# How a minibinder sits on a CopG family regulator

The starting design is a 71-residue helical minibinder that rests mainly against one long helix of its target, a bacterial CopG family transcriptional regulator.

Target sequence: MDQQITLTLSEAALQRASNLAGVVSRPIEKILADALEYALPDIGSEVLPAVATLSNDEVVALAQARMNAKEDAQLSELLERQQAGALTNGDRATLNNLFQAYLRLWLRQSEALAEAVKRGLRESLSSVA

Starting binder sequence: SSILEQIAAVLARYIAAGRISQAQAREIAEYLFRQNLPAGMSVERLFSPETLRVFRRVLGEDFDPEEARRR

In silico complex, binder last:
Amino acid sequence: MDQQITLTLSEAALQRASNLAGVVSRPIEKILADALEYALPDIGSEVLPAVATLSNDEVVALAQARMNAKEDAQLSELLERQQAGALTNGDRATLNNLFQAYLRLWLRQSEALAEAVKRGLRESLSSVA
Amino acid sequence: SSILEQIAAVLARYIAAGRISQAQAREIAEYLFRQNLPAGMSVERLFSPETLRVFRRVLGEDFDPEEARRR
């Protein structure tokens, strides 16, 4: 069951959220909710610092990060089972968790790549592509 | 999904701040789709029509994730 809360935001925070909502054509409330879900990881998840606070070496390393090889293989196997219609109910929960972890890694990596480009570190990445 | 839309929002934020160009944001997206897609993952699974509209608004109306993946 979804619950609602009321937040008081600074004028600057509201302006930033409003600008972004306009660019991506989404309601400001959805922008804020997605940002909070990203920033508030599940219990047991590692809390990660903002990429702007990382050293150049850390930004480059994060931009090149890959999903753990074991988890990557497990995700690929479960995706194949789903396509073949062989996914069990237990597998479905595992697949959902791994898929969300994969997308969160992509999000973190996208932040690092954008930060690296901002800092002029494209040569250290061998290329943005 | 909402995480993919957050990726587009990250790129849009950097473009709006003047920190990267739209062309650079496009290169970042192409890198992500080419380098990180697990076996068995399809573009159709990742991109609902709504999500694709968001990406095209940020990256250009000619953005095609299938083409980006093939590069």

The binder's first two helices cover the target from L103 to K118, a stretch that offers the nonpolar W106, L107, L113 and V117 alongside the polar Q109 and S110. The loop after binder helix 2 reaches target L75, L79, F99 and Y102. All structures and outcomes here are computational predictions, with no experimental measurements behind them. Each candidate adds one binder mutation to the best design so far and is compared with it.

## Helix 2 and the flanks of the interface

What happens when L32Q puts a polar side chain into helix 2? The mutation is predicted to be advantageous, and it is carried forward. Leucine simply rests against target Q109, S110 and L113. Glutamine still touches S110 and L113, but also lies against W106 and hydrogen bonds to Q109, S110 and W106, including the tryptophan's backbone. Its amide probably satisfies polar groups that leucine can only cover. Elsewhere, binder R13 meets target L20.

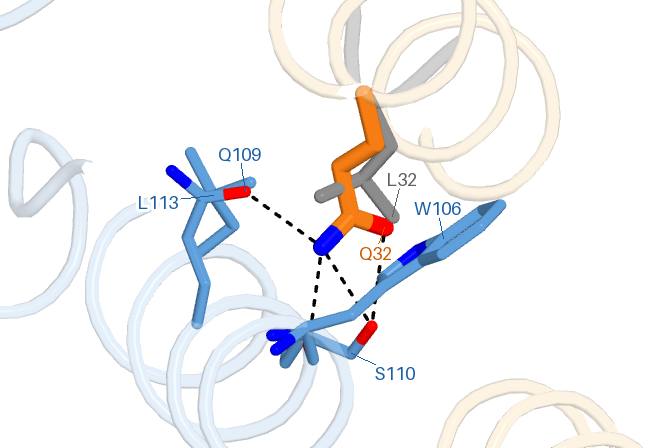
L32Q beside target W106, Q109, S110 and L113, with the old side chain gray, the new one orange and target residues blue. Dashes in these pictures mark polar contacts in a single prediction; the discussion ignores those that don't recur across predictions.

Does it matter if R57K exchanges one positive residue for another in helix 3? This is predicted to be tolerated, with no real change, so arginine stays. Arginine touches and hydrogen bonds to target S25, whereas lysine finds no lasting partner, and binder R13 leaves target L20. These contacts seem to contribute little.

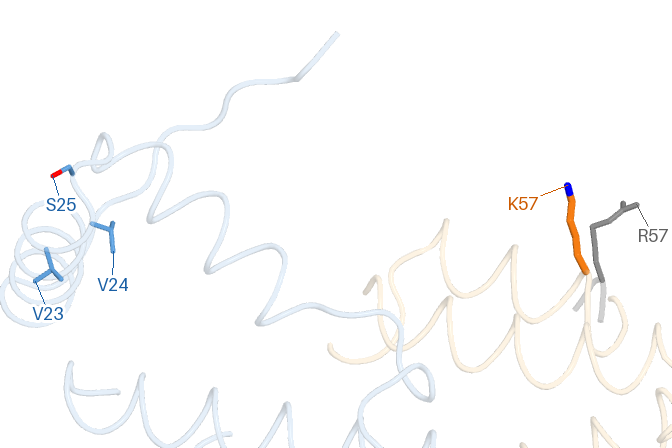
R57K with target V23, V24 and S25.

And if E5G removes a side chain from helix 1? The prediction is again a tolerated, neutral mutation, which is not adopted. The glutamate's salt bridge to target R26 disappears and glycine offers nothing in its place, suggesting that this charge pair is dispensable.

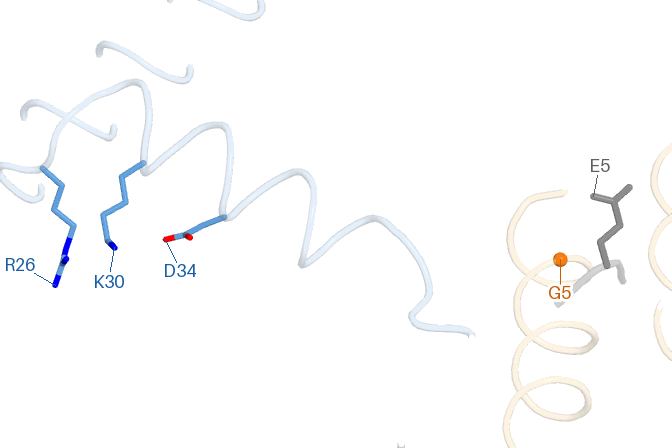
E5G with target R26, K30 and D34.

What does Q35E do by adding a negative charge to helix 2? It is predicted to be advantageous and joins L32Q in the best design so far. Glutamine hydrogen bonds to target R66, while glutamate only grazes R66 and A129. Attraction to the positive arginine may help, but the contacts alone do not explain the gain.

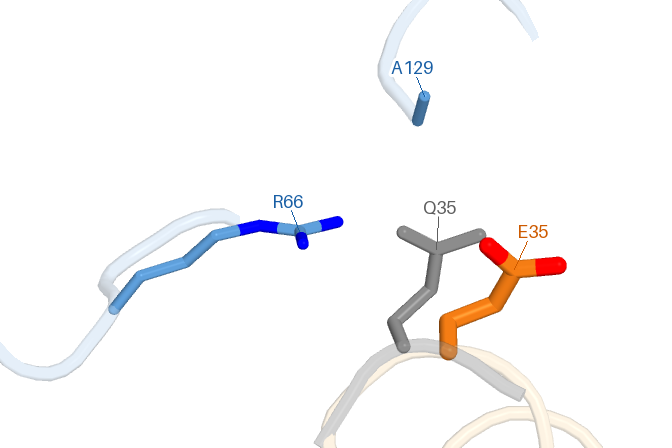
Q35E with target R66 and A129.

## Helix 1 and the loop after helix 2

How does helix 1 respond to an aromatic ring, introduced by L4Y? The mutation is predicted to be severely damaging, and leucine stays. Leucine nestles against target L103 and W106; with tyrosine, the binder cannot be placed reliably. A larger, rigid ring may not fit there.

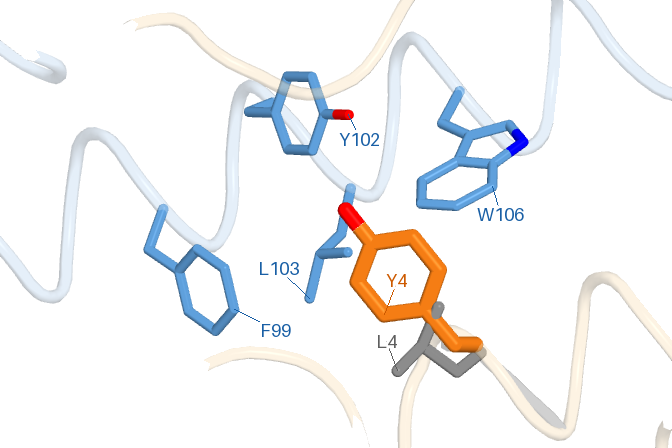
L4Y laid onto the earlier design's pose, with target F99, Y102, L103 and W106.

What about R13T, farther along the same helix? It too is predicted to be severely damaging and is dropped. In the best design so far, R13 has no persistent target contact, yet this candidate has no dependable binding arrangement. Contacts offer no explanation, although threonine's branched side chain is generally less suited to helices.

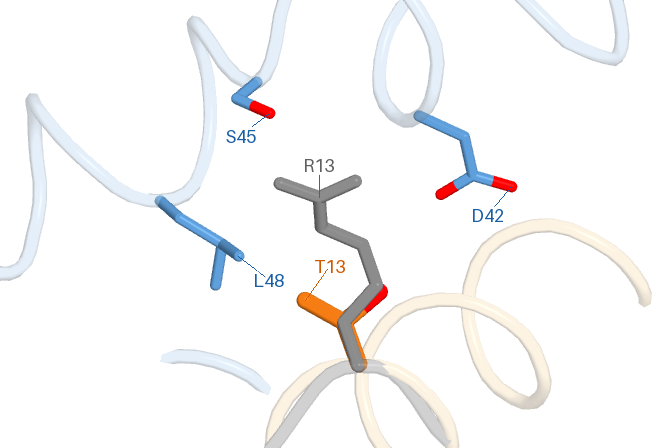
R13T overlaid on the earlier design's pose, with target D42, S45 and L48.

How does the loop take a negative charge through A39E? The prediction is damaging, though less so than for the previous two candidates, and alanine is retained. Both residues hydrogen bond to target S76 through their backbone, and binder R45 even gains contact with target L79. The cause of the setback is not apparent from these contacts.

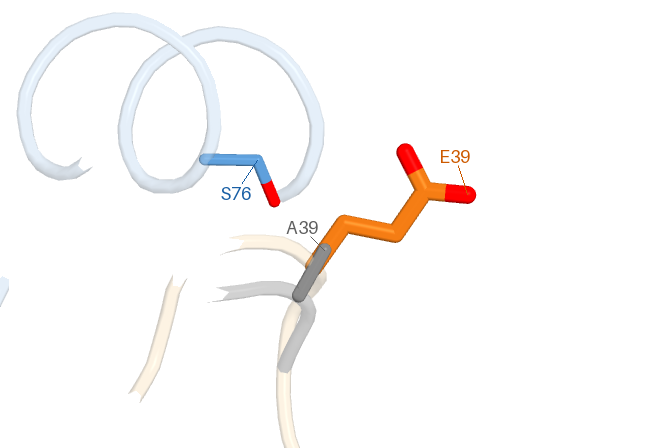
A39E with target S76.

## The faces of helices 1 and 2

What follows when I28L moves a side-chain branch in helix 2? This small change is predicted to be severely damaging and is discarded. Isoleucine sits against target L113, A114 and V117, while the leucine candidate has no trustworthy placement. Since the two residues match in size and are both nonpolar, shape is the likely issue.

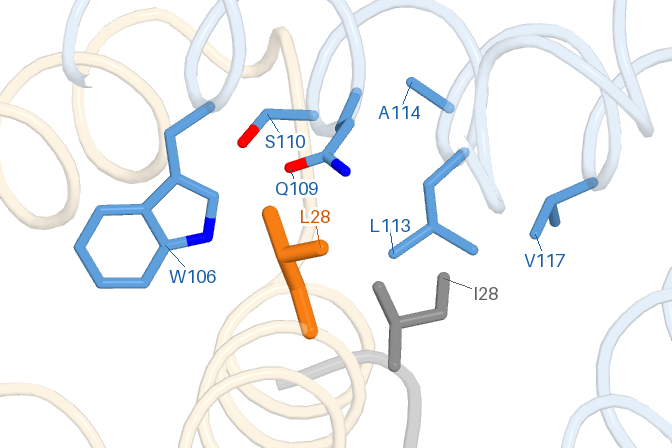
I28L with target W106, Q109, S110, L113, A114 and V117.

Suppose Q6N shortens an amide side chain in helix 1: what then? A strongly damaging effect is predicted, so glutamine remains. Glutamine leans on target L107, and with asparagine the binder's position becomes uncertain. Polar residues can pack through their carbon atoms, and glutamine's extra methylene may provide the necessary reach.

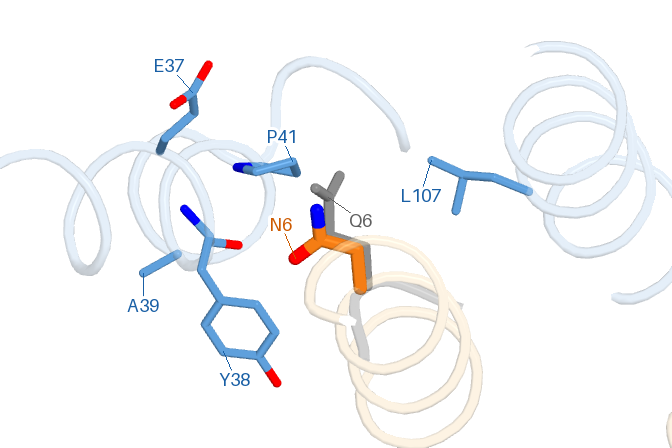
Q6N laid onto the earlier design's pose, with target E37, Y38, A39, P41 and L107.

Back in helix 2, how does I28T fare, with its branch in the same place as isoleucine's? It is predicted to be severely damaging and is set aside. No convincing complex emerges. Threonine is smaller and carries a hydroxyl, so it presumably covers target L113, A114 and V117 poorly. Branching alone appears insufficient.

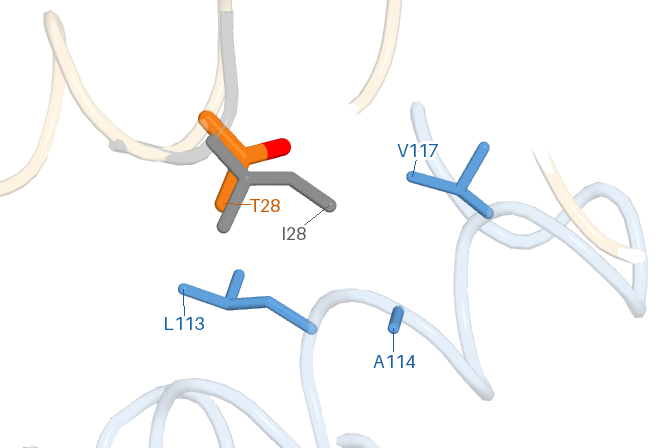
I28T overlaid on the earlier design's pose, with target L113, A114 and V117.

## Along the target helix that carries W106

What comes of F33I, which replaces a ring in helix 2 with a branched chain? The mutation is predicted to be advantageous, making L32Q/F33I/Q35E the best design so far. Both side chains lie against target W106, and binder Y31 now reaches target L125. The smaller isoleucine may let the helix settle more comfortably, though the contacts do not establish this.

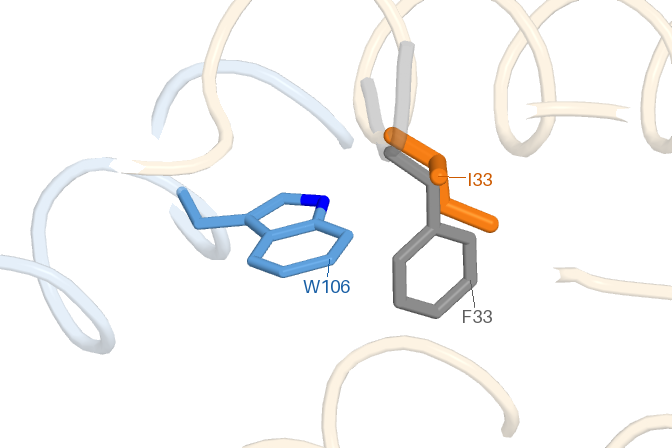
F33I with target W106.

How does Q32R, longer and positively charged, compare in the same helix? It is predicted to be strongly damaging, and glutamine is kept. Arginine touches target Y102, W106 and Q109, but of glutamine's hydrogen bonds only the one to Q109 survives. The binder shifts, separating its I20, I28 and Y31 from target K118, V117 and L125, respectively. The site seems to need a compact amide, beyond polarity alone.

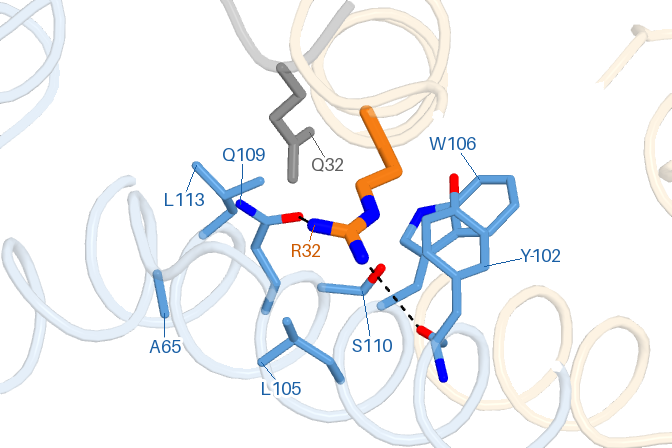
Q32R with target A65, Y102, L105, W106, Q109, S110 and L113.

What if L4M gives helix 1 an unbranched nonpolar side chain? An advantageous effect is predicted, and the mutation is carried forward. Methionine keeps leucine's contact with target L103 but not with W106. Meanwhile, binder R45 gains target F99 and binder Y31 loses target L125. These exchanges give no clear explanation, but a flexible chain may adapt to this space better than leucine or the bulky tyrosine.

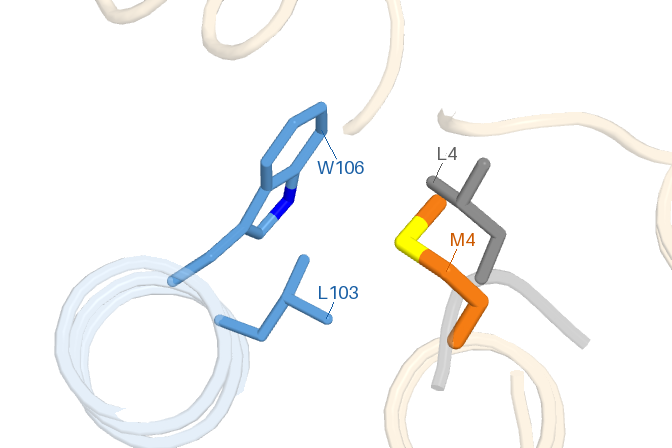
L4M with target L103 and W106.

One turn along helix 1, what is the effect of swapping isomers with I7L? It is predicted to be severely damaging, so isoleucine stays. Either residue touches target W106 and L107. Farther away, however, binder N36 loses its hydrogen bond to target Q109 and binder I20 leaves target K118, while binder R57 gains a hydrogen bond to target S25. A different shape here may disturb the fit elsewhere.

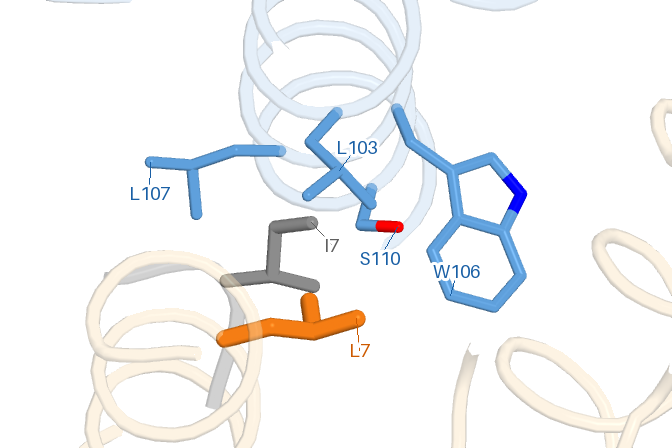
I7L with target L103, W106, L107 and S110.

Near the start of that helix, what does trimming a side chain with I3G do? The predicted effect is strongly damaging, and the candidate is dropped. Isoleucine covers target L103 and L107, whereas glycine scarcely reaches L103. The binder moves: its Q6 leaves target L107, its V10 trades target E111 for L107, and its Y14 loses a hydrogen bond to target E115. New contacts from binder I20 and I28 do not compensate, suggesting that I3 anchors the helix.

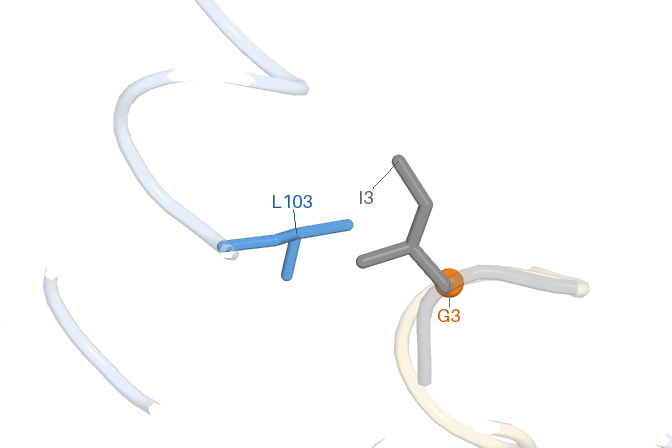
I3G with target L103, the old binder laid onto the new pose.

And how does a flexible chain behave in helix 2, with I28M? This is predicted to be severely damaging and is not kept. Methionine touches target S110 and L113, abandoning A114 and V117. Binder Y14 also loses its hold on target E115, and binder I20 on target K118. Together with leucine and threonine, this points to a site that needs isoleucine's particular shape and nonpolar bulk.

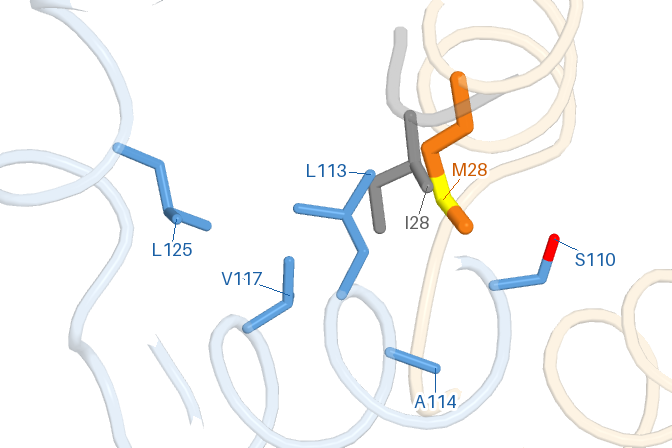
I28M with target S110, L113, A114, V117 and L125.

## The interface as a whole

The best design overall carries L4M/L32Q/F33I/Q35E and is predicted to be a far better binder than the starting design.

Final binder sequence: SSIMEQIAAVLARYIAAGRISQAQAREIAEYQIRENLPAGMSVERLFSPETLRVFRRVLGEDFDPEEARRR

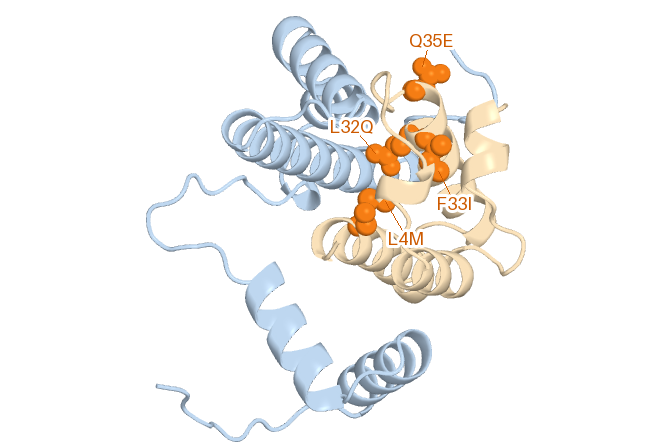
The final complex, with the target pale blue, the binder pale orange and side chains that differ from the start as orange spheres.

What, then, does this target want? The predictions favor closely fitted nonpolar side chains around a polar center. On the binder, that means isoleucines at 3 and 7 against the target's L103, W106 and L107 patch, and isoleucine at 28 against target L113, A114 and V117. Between these patches, binder Q32 supplies hydrogen bonds to target W106, Q109 and S110.

Around this core, the predictions favor a flexible methionine at binder position 4, glutamine at 6, isoleucine over phenylalanine at 33, and glutamate at 35, near target R66. Binder positions 5 and 57 appear more forgiving, at least for the mutations tried.

The predictions argue against tyrosine at binder position 4, arginine at 32, glutamate at 39, shorter side chains at 3 and 6, and threonine at 13, even though that position lacks a stable contact. They also warn against treating similar nonpolar residues as interchangeable: at binder positions 7 and 28, merely moving a branch is predicted to cost a great deal.